The site on this peptidyl-prolyl cis-trans isomerase poses a mixed chemical problem. Its strands and loops expose acidic side chains, a few basic ones, small nonpolar patches and stretches of bare backbone, so an antibody must pay for each polar group it buries with a suitable partner. All structures and binding outcomes here are computed predictions, and none is measured in an assay.

The target sequence is: MVKPTVFFDIAVDGEPLGCFSFELFADKVPKTAENFRALSTGEKGFGYKGSCFHRIIPGFMCQGGDFTRHTNTNGSQFFICTKTEWLNGKHVVFGKLKEGMNVVQAMGGFGSKNGKTSKKITIADCGQL

The starting antibody Fv is: VH: EVQLVESGGGLIQPGGSLRLSCAASGLNFENSKMHWVRQAPGKGLEWVSVLHTIREPHYADSVKGRFTISRNNSKNTLYLQMNSLRAEDTAIYYCARLLFLPGNSWGQGTLVTVSS VL: DIQMTQSPSSVSASVGDRVTITCRASQGINNFLAWYQQKPGKAPQLLIYAASNLASGVPPRFSGSGSGTDFTLTITSLQPEDFASYYCQQSYSSTPYTFGGGTKVEIK

In silico complex, binder last:
């Protein structure tokens, strides 16, 4: 079975940090995986490209995907947890990190205990592999 | 500051091969997407290829199968191997870091002339 | 591929004129559009990123606007150094990025 894989190119205050990829569990959570895939490619005219990780707690999680103003209130946000698995805002595991753990770990260096980031962490590019 | 310096251009006969180099400094090279963009004399800009960090490289249809993009991270150098060259490949070739964000950078370009 | 249609292809103008250049994408690209200035024999230089943000060192007579499919570059008072070619470039699709056909701004 071929699971969809997406990539995120990360920039810190506009300077490239690196890229990571994320394998989606389309077999187990097909609607959530398809929604995340489509938001990563931007094929519907909107998505994660250009959005920020607005909350990062080192050693715990990075939260992103809030690119709307309440038009898609619970369908776009996601968390990257330190165990390489990804959760949506309803805490459903829908994927896992495939490559680029070092980039996710480096992102943690810009976080804090309360999640406030010390620099702007942007998804500079994203899509399907 | 980011600096990109292309080299390896010159005059070559149709069917020949040439390898372009782009020496990069002042950037996080191994974690940056790098592009080649060309401009035929008197014409507009044409995207040629991109080298990603973890994705497979991608090529314009006009060069696919003939050109190969690669890098050497220890030398901070981007390459474009050009095979089976044609007259329509005549252009100035630019190495570039193209971002949606500020920090886009271009080299000065290197001229490739394909002529018998 | 996302086609970028840029117009006009050339503009003949005088110092002090207002110049408007348009760029249309074949599909929505949000605000992922850049504008470049290129002088003869030189590499392109970034003017505008993310549709409307001035790059460092770019004079305020340059402005960008638009989102989705329709974008505009405006020079509000043309100066002698602004006679150059201008290109839009979408950065929405990462394979490939595509350029508009260019607009040459010439002395009238």
């Amino acid at each position: 079975m071929v699971k969809p894989t997406v990539f995120f190119d990360i920039a810190v205050d506009g300077e490239p940090l690196g890229c990571f990829s994320f394998e989606l569990f389309a077999d187990k959570v097909p609607k959530t995986a398809e929604n995340f895939r489509a938001l990563s490619t931007g094929e519907k005219g909107f998505g994660y490209k250009g959005s920020c990780f607005h909350r990062i707690i080192p050693g715990f999680m990075c939260q992103g995907g809030d690119f709307t103003r309440h038009t898609n209130t619970n369908g776009s946000q996601f968390f990257i947890c330190t165990k390489t698995e990804w959760l949506n805002g309803k805490h459903v595991v829908f994927g896992k990190l495939k490559e680029g753990m070092n980039v996710v770990q480096a992102m943690g260096g810009f976080g804090s205990k309360n999640g406030k980031t010390s620099k702007k962490i942007t998804i500079a590019d994203c899509g399907q592999l | 500051e980011v600096q990109l310096v292309e080299s390896g251009g010159g005059l070559i006969q149709p069917g020949g091969s040439l390898r372009l180099s782009c020496a990069a400094s002042g950037l996080n090279f191994e974690n940056s997407k790098m592009h080649w963009v060309r401009q035929a004399p008197g014409k507009g800009l044409e995207w040629v290829s991109v080298l990603h960090t973890i994705r497979e490289p991608h090529y314009a249809d006009s060069v696919k199968g003939r050109f190969t993009i690669s890098r050497n991270n220890s030398k901070n150098t981007l390459y474009l191997q050009m095979n089976s060259l044609r007259a329509e490949d005549t252009a100035i070739y630019y190495c570039a870091r193209l971002l949606f964000l500020p920090g886009n950078s271009w080299g000065q370009g290197t001229l490739v002339t394909v002529s018998s | 591929d996302i086609q970028m249609t840029q117009s006009p292809s050339s503009v003949s103008a005088s110092v002090g004129d207002r110049v408007t250049i348009t760029c249309r994408a074949s599909q929505g690209i949000n605000n992922f559009l850049a504008w470049y200035q290129q002088k003869p024999g030189k590499a392109p230089q970034l003017l505008i990123y993310a549709a409307s943000n001035l790059a460092s060192g770019v004079p305020p007579r340059f402005s960008g606007s638009g989102s989705g499919t329709d974008f505009t570059l405006t020079i509000t008072s043309l100066q002698p150094e602004d006679f150059a070619s201008y290109y839009c470039q979408q950065s929405y699709s990462s394979t490939p990025y595509t350029f508009g056909g260019g607009t040459k701004v010439e002395i009238k």

Residues are numbered sequentially along each chain, not by an antibody scheme. At the start, heavy-chain N28 and N31 hydrogen-bond to the backbone of target P16 and L17, and heavy-chain I54 and R55 cover target F7, C19, F20 and L129. Heavy-chain K33 pairs with target D9 and D125, and heavy-chain R97 with target E15. The light chain gathers around target K49.

The first variant combines heavy-chain F100D and G103R and scores about level with the starting design. The phenylalanine rests on target G50, whereas the aspartate finds no stable partner. The arginine forms a salt bridge with target E15, which the glycine does not reach. Gain and loss may cancel, and neither substitution is kept.

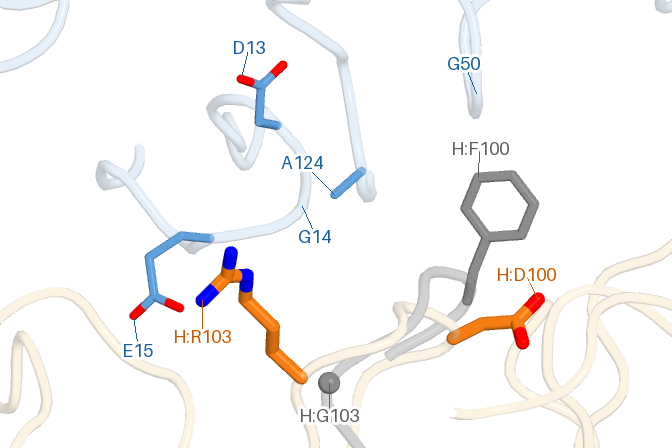
Heavy-chain F100D and G103R are shown near target E15 and G50, with old side chains gray, new ones orange and target residues blue. In every panel, a dashed line is a polar contact in that particular model; some don't hold up in repeat predictions, and the text doesn't count them.

Heavy-chain I54M and F100D, together with light-chain F32D and S93R, give a variant that is predicted to bind better. The longer, flexible methionine retains the isoleucine's contacts with target C19 and F20 and extends to S21, E99 and L129. Both new aspartates form salt bridges with target K49, although heavy-chain D100 also lies near the like-charged target D125. Light-chain R93 reaches target T41 and pairs with E43, where the serine had no partner. Nearby, heavy-chain T53 replaces K33 as the partner of target D9, and light-chain N30 replaces Y92 at the backbone of target G42. Improved charge matching is a plausible cause, but no single substitution can take the credit. All four enter the best design so far.

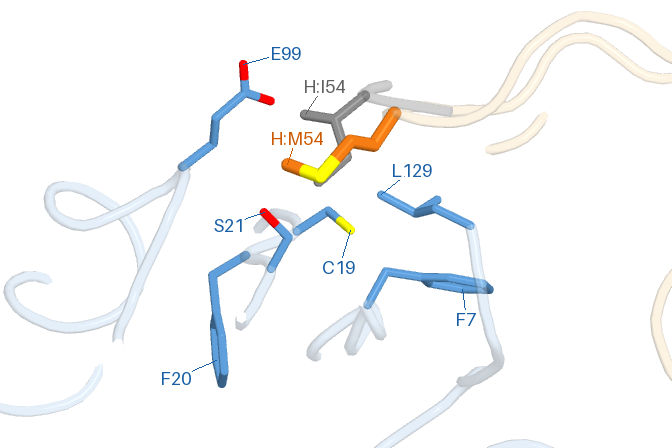
Heavy-chain I54M is shown with target C19, F20, S21, E99 and L129.

With heavy-chain S32Y alone, the design scores far below the best so far. The tyrosine lies against target P16, which the serine only grazes. However, heavy-chain N28 loses its hydrogen bond to the P16 backbone, and heavy-chain R55 loses a salt bridge with target D125. The ring may be hard to accommodate with these neighboring residues, and the serine stays.

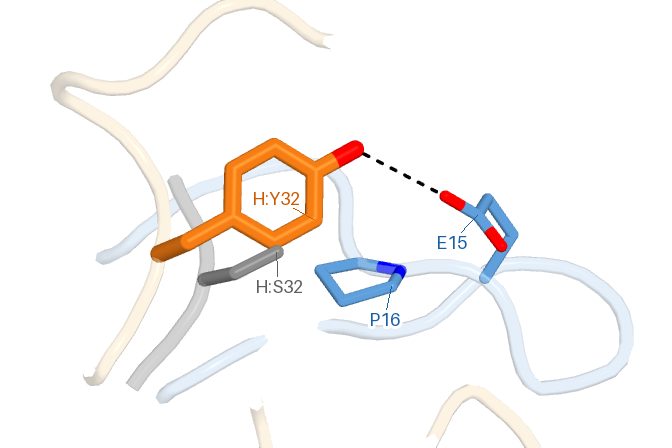
Heavy-chain S32Y is shown beside target E15 and P16.

Pairing heavy-chain N31Y with T53V yields a variant predicted to bind much worse, with no reliable placement on the target. The asparagine ordinarily hydrogen-bonds to the backbone of target L17, and the threonine to target D9. Tyrosine is much bulkier than asparagine, and valine lacks the threonine hydroxyl, so either could be responsible.

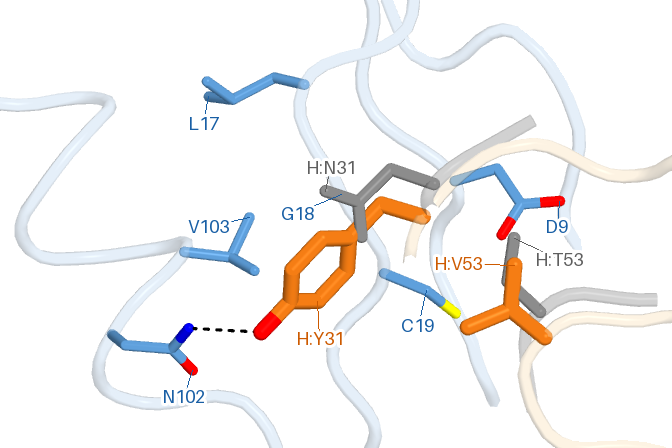
Heavy-chain N31Y and T53V are shown near target D9, L17, G18 and C19.

Heavy-chain S32N and G103R, combined with light-chain S91D and Y92F, leave the predicted binding essentially unchanged. Heavy-chain N32 sits more closely on target P16, and R103 engages target E15 and the D13 backbone. Light-chain D91 trades the serine's backbone hydrogen bond with target K49 for a salt bridge, while F92 remains as peripheral as the tyrosine. Heavy-chain N28 loses its bond to target P16. Gains and losses seem to balance, and the set is not adopted.

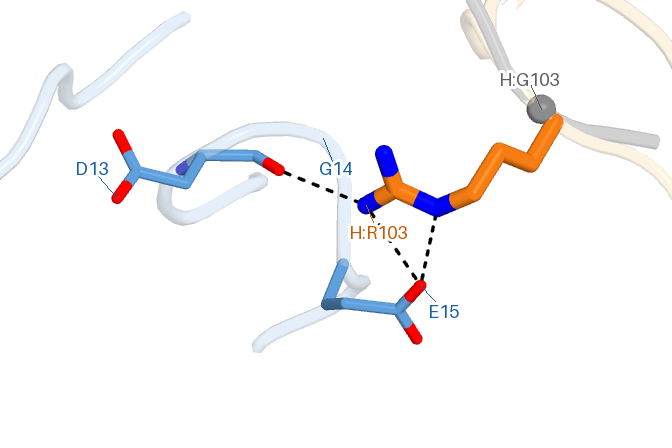
Heavy-chain G103R is shown with target D13, G14 and E15.

The single substitution light-chain T95G scores far below the best design so far. The threonine has no lasting contact with the target, yet the variant cannot be placed with confidence. Contacts do not explain this, though glycine may loosen the loop carrying light-chain S91 and R93.

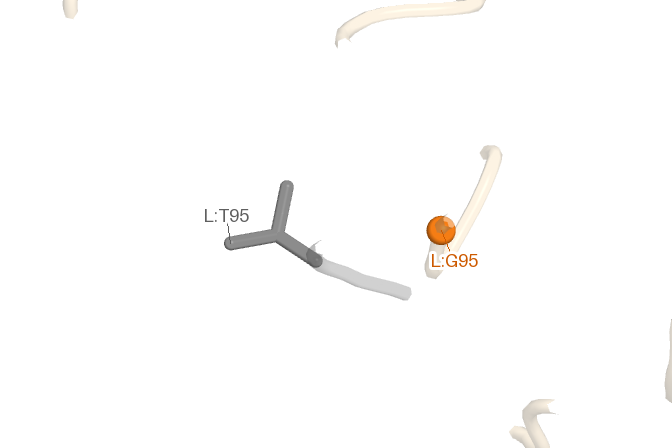
Light-chain T95G is shown, with no target residue close enough to be drawn.

Introduced on its own, heavy-chain G103R is predicted to bind better. Where the glycine offers no contact, the arginine forms a salt bridge with target E15 and a hydrogen bond to the D13 backbone. A long, positive hydrogen-bond donor appears to suit this acidic loop, even though heavy-chain M54 slips off target E99. The result suggests that accompanying substitutions masked the benefit earlier. R103 joins the best design so far.

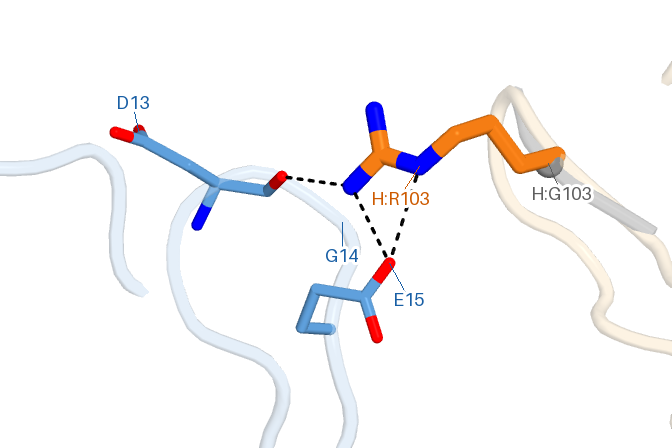
Heavy-chain G103R is shown beside target D13, G14 and E15.

The variant with heavy-chain S32Y and T53P scores above the best design so far. Unlike the serine, the tyrosine spreads across target D9, P16 and A124. The proline gives up the threonine's hydrogen bond to target D9 and rests on C19, while heavy-chain H52 takes over that bond and contacts target F7. Heavy-chain N28 loses its bonds to the target backbone. Since S32Y alone fared poorly, the proline may reshape its loop so that the ring fits, although R103 is also new since that test. Both substitutions are carried forward.

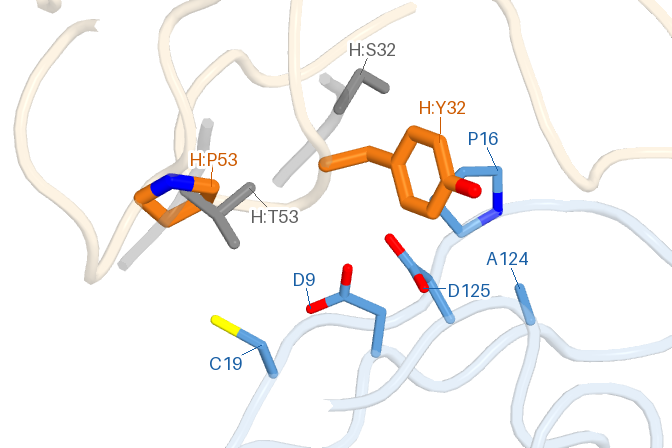
Heavy-chain S32Y and T53P are shown with target D9, P16, C19 and A124.

Heavy-chain N31S with K33N is predicted to bind far worse, and no dependable complex emerges. In the best design so far, N31 lies along target P16 to G18 and bonds to the L17 backbone, while K33 pairs with target D125. Serine has less reach and asparagine has no charge, so both anchors may be compromised.

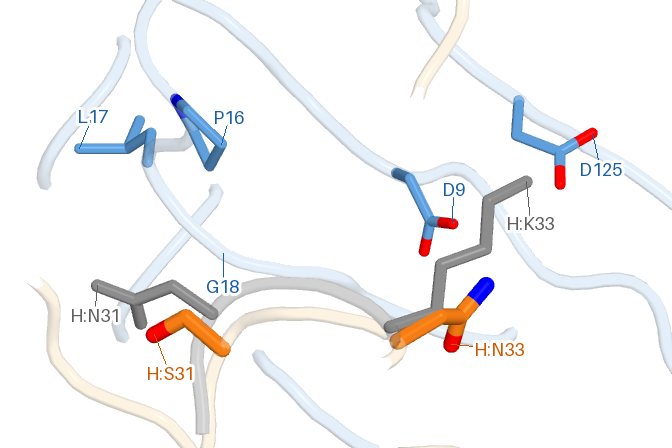
Heavy-chain N31S and K33N, laid onto the earlier design's pose, are shown near target L17, G18 and D125.

Reverting one position with light-chain D32F gives a design that scores below the best so far. The phenylalanine still touches target K49 but cannot form the aspartate's salt bridge, and light-chain N30 loses its hold on target G42 and G45. This isolated comparison suggests that the lysine is better met by a negative charge than by an aromatic ring. The aspartate stays.

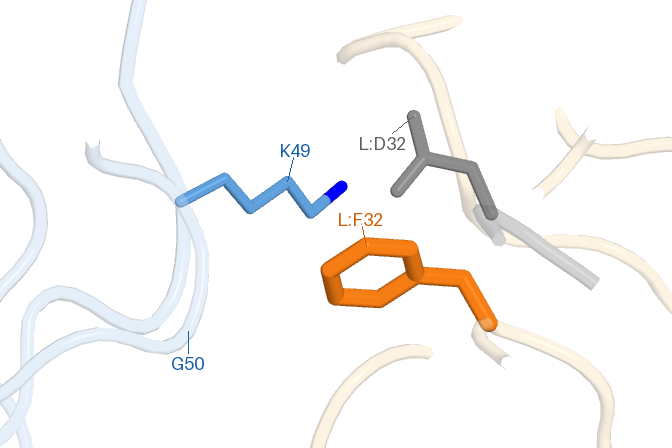
Light-chain D32F is shown with target K49 and G50.

When heavy-chain D100K accompanies light-chain Y92A, predicted binding is much worse and the pose is uncertain. The lysine replaces a salt-bridge partner of target K49 with a like charge, which may outweigh any attraction to target D125. Light-chain Y92 only brushes target G42 and E43, but its ring could support the loop, so the alanine may also contribute.

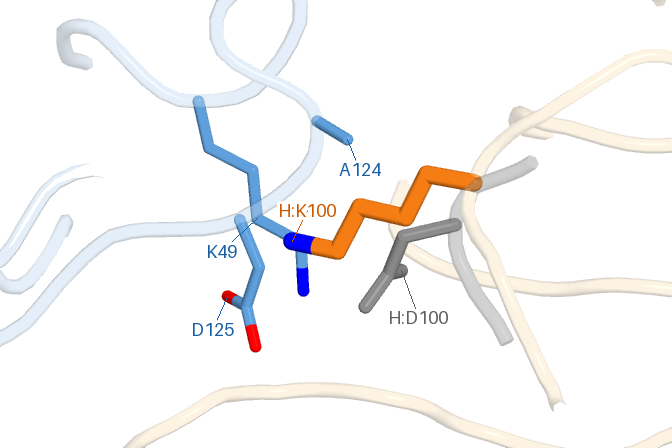
Heavy-chain D100K, laid onto the earlier design's pose, is shown near target K49, A124 and D125.

A variant carrying heavy-chain N31K and R103S with light-chain S52K and Y92L scores far below the best design so far and has no trustworthy pose. It removes the asparagine that bonds to target L17 and the arginine, which by now bonds to the backbone of target D13 and G14. The two light-chain positions have little or no target contact, making the heavy-chain substitutions the likelier causes.

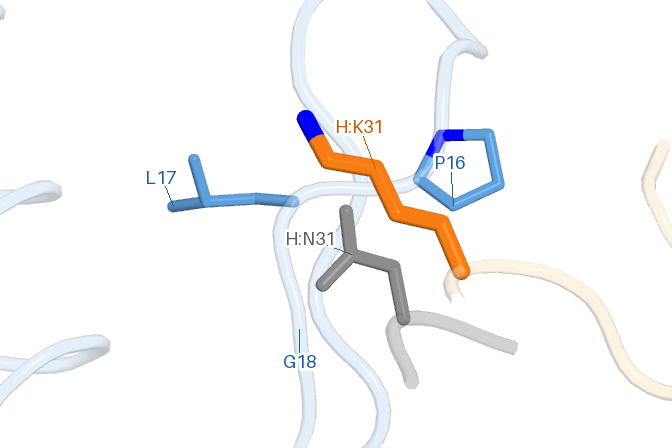
Heavy-chain N31K is shown beside target P16, L17 and G18.

Heavy-chain R97K, made alone, is predicted to bind far worse, and its placement is unresolved. The arginine pairs with target E15 and lies against P16. Lysine preserves the charge, so the site probably depends on the reach or the flat, multiply hydrogen-bonding guanidinium group of arginine.

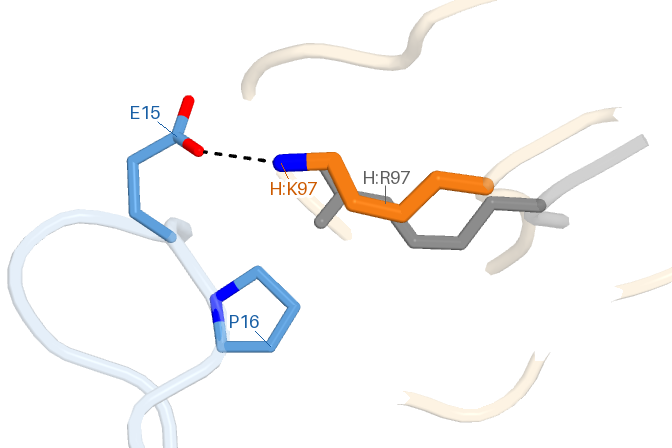
Heavy-chain R97K is shown with target E15 and P16.

Together, heavy-chain E30R, Y32N and R103Q and light-chain D32E score far below the best design so far. Heavy-chain N32 keeps target P16 but relinquishes D9 and A124, and Q103 merely skims target E15 instead of bonding to the D13 and G14 backbone. Heavy-chain position 30 stays out of contact, and light-chain E32 preserves the salt bridge with target K49. The lost tyrosine and arginine contacts offer the simplest explanation.

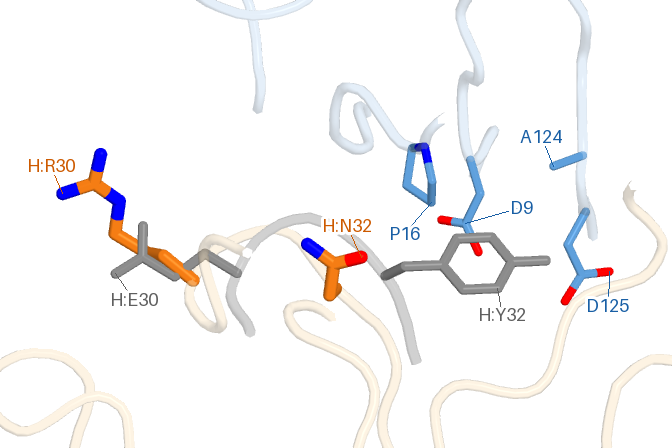
Heavy-chain Y32N and E30R are shown near target D9, P16, A124 and D125.

Predicted binding is also much worse for heavy-chain D100Q with light-chain D32E. The neutral glutamine ends the repulsion with target D125 but forfeits the salt bridge to K49. The glutamate keeps its own bridge to that lysine, while heavy-chain N31 and Y32 lose some packing on the target. Either the missing charge or the longer acid could be shifting the interface.

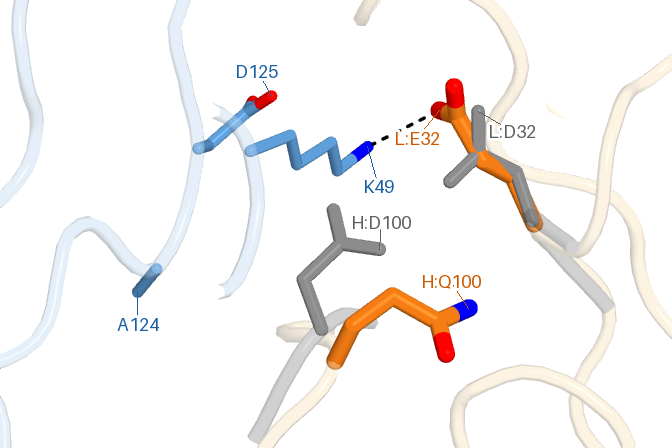
Heavy-chain D100Q and light-chain D32E are shown with target K49, A124 and D125.

Heavy-chain Y32S and M54I, joined by light-chain D32Y and P96G, score far below the best design so far, without a credible pose. The substitutions remove the ring on target P16, the methionine reaching target E99 and an acid paired with target K49. Light-chain P96 has no steady target contact but may stiffen its loop. The separate effects cannot be distinguished.

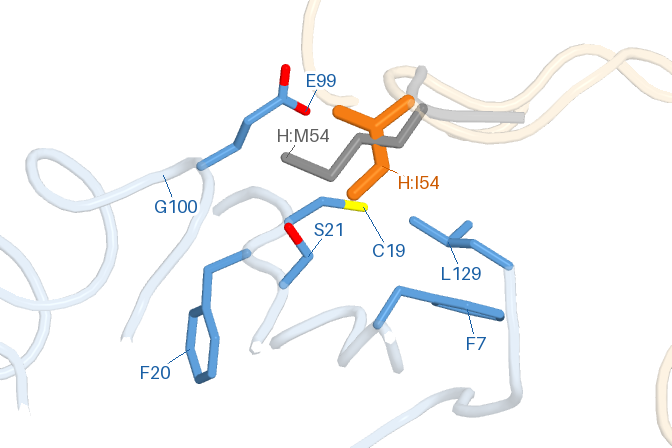
Heavy-chain M54I is shown near target F7, C19, F20 and E99.

The best design overall carries heavy-chain S32Y, T53P, I54M, F100D and G103R, with light-chain F32D and S93R. It has a confidently modelled interface and is predicted to bind far better than the starting design.

Its sequence is: VH: EVQLVESGGGLIQPGGSLRLSCAASGLNFENYKMHWVRQAPGKGLEWVSVLHPMREPHYADSVKGRFTISRNNSKNTLYLQMNSLRAEDTAIYYCARLLDLPRNSWGQGTLVTVSS VL: DIQMTQSPSSVSASVGDRVTITCRASQGINNDLAWYQQKPGKAPQLLIYAASNLASGVPPRFSGSGSGTDFTLTITSLQPEDFASYYCQQSYRSTPYTFGGGTKVEIK

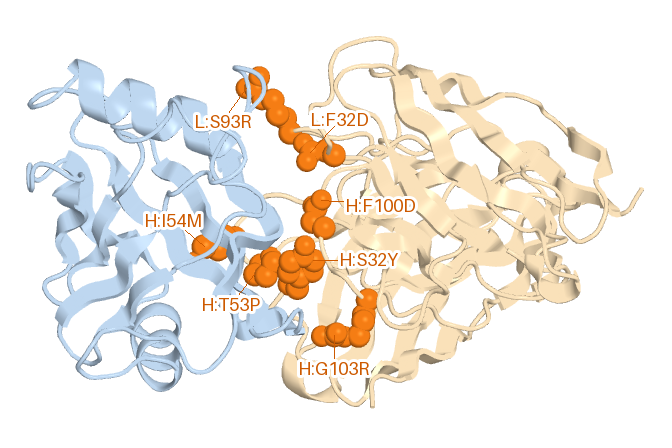
The final complex is shown with the target pale blue, the binder pale orange and side chains that differ from the start as orange spheres.

For this target, the predictions favor charges matched to each local patch. Target K49 is best met by aspartate at light-chain 32 and, less certainly, heavy-chain 100. The target loop from D13 to E15 favors arginine at heavy-chain 97 and 103, both supported by single substitutions. Heavy-chain K33 and light-chain R93 pair with target D125 and E43, although neither is tested alone.

Across the strands, the predictions favor heavy-chain N31 against the target L17 backbone, H52 as a partner for target D9, and M54 and R55 over the patch around target F7, C19 and F20. Tyrosine at heavy-chain 32 is favored only in the design that also has P53 and R103. They disfavor lysine at heavy-chain 97, phenylalanine at light-chain 32 and glycine at light-chain 95, as well as every tested combination that replaces heavy-chain N31 or D100. Preserving a charge, or changing a residue that makes no contact, does not guarantee that predicted binding survives.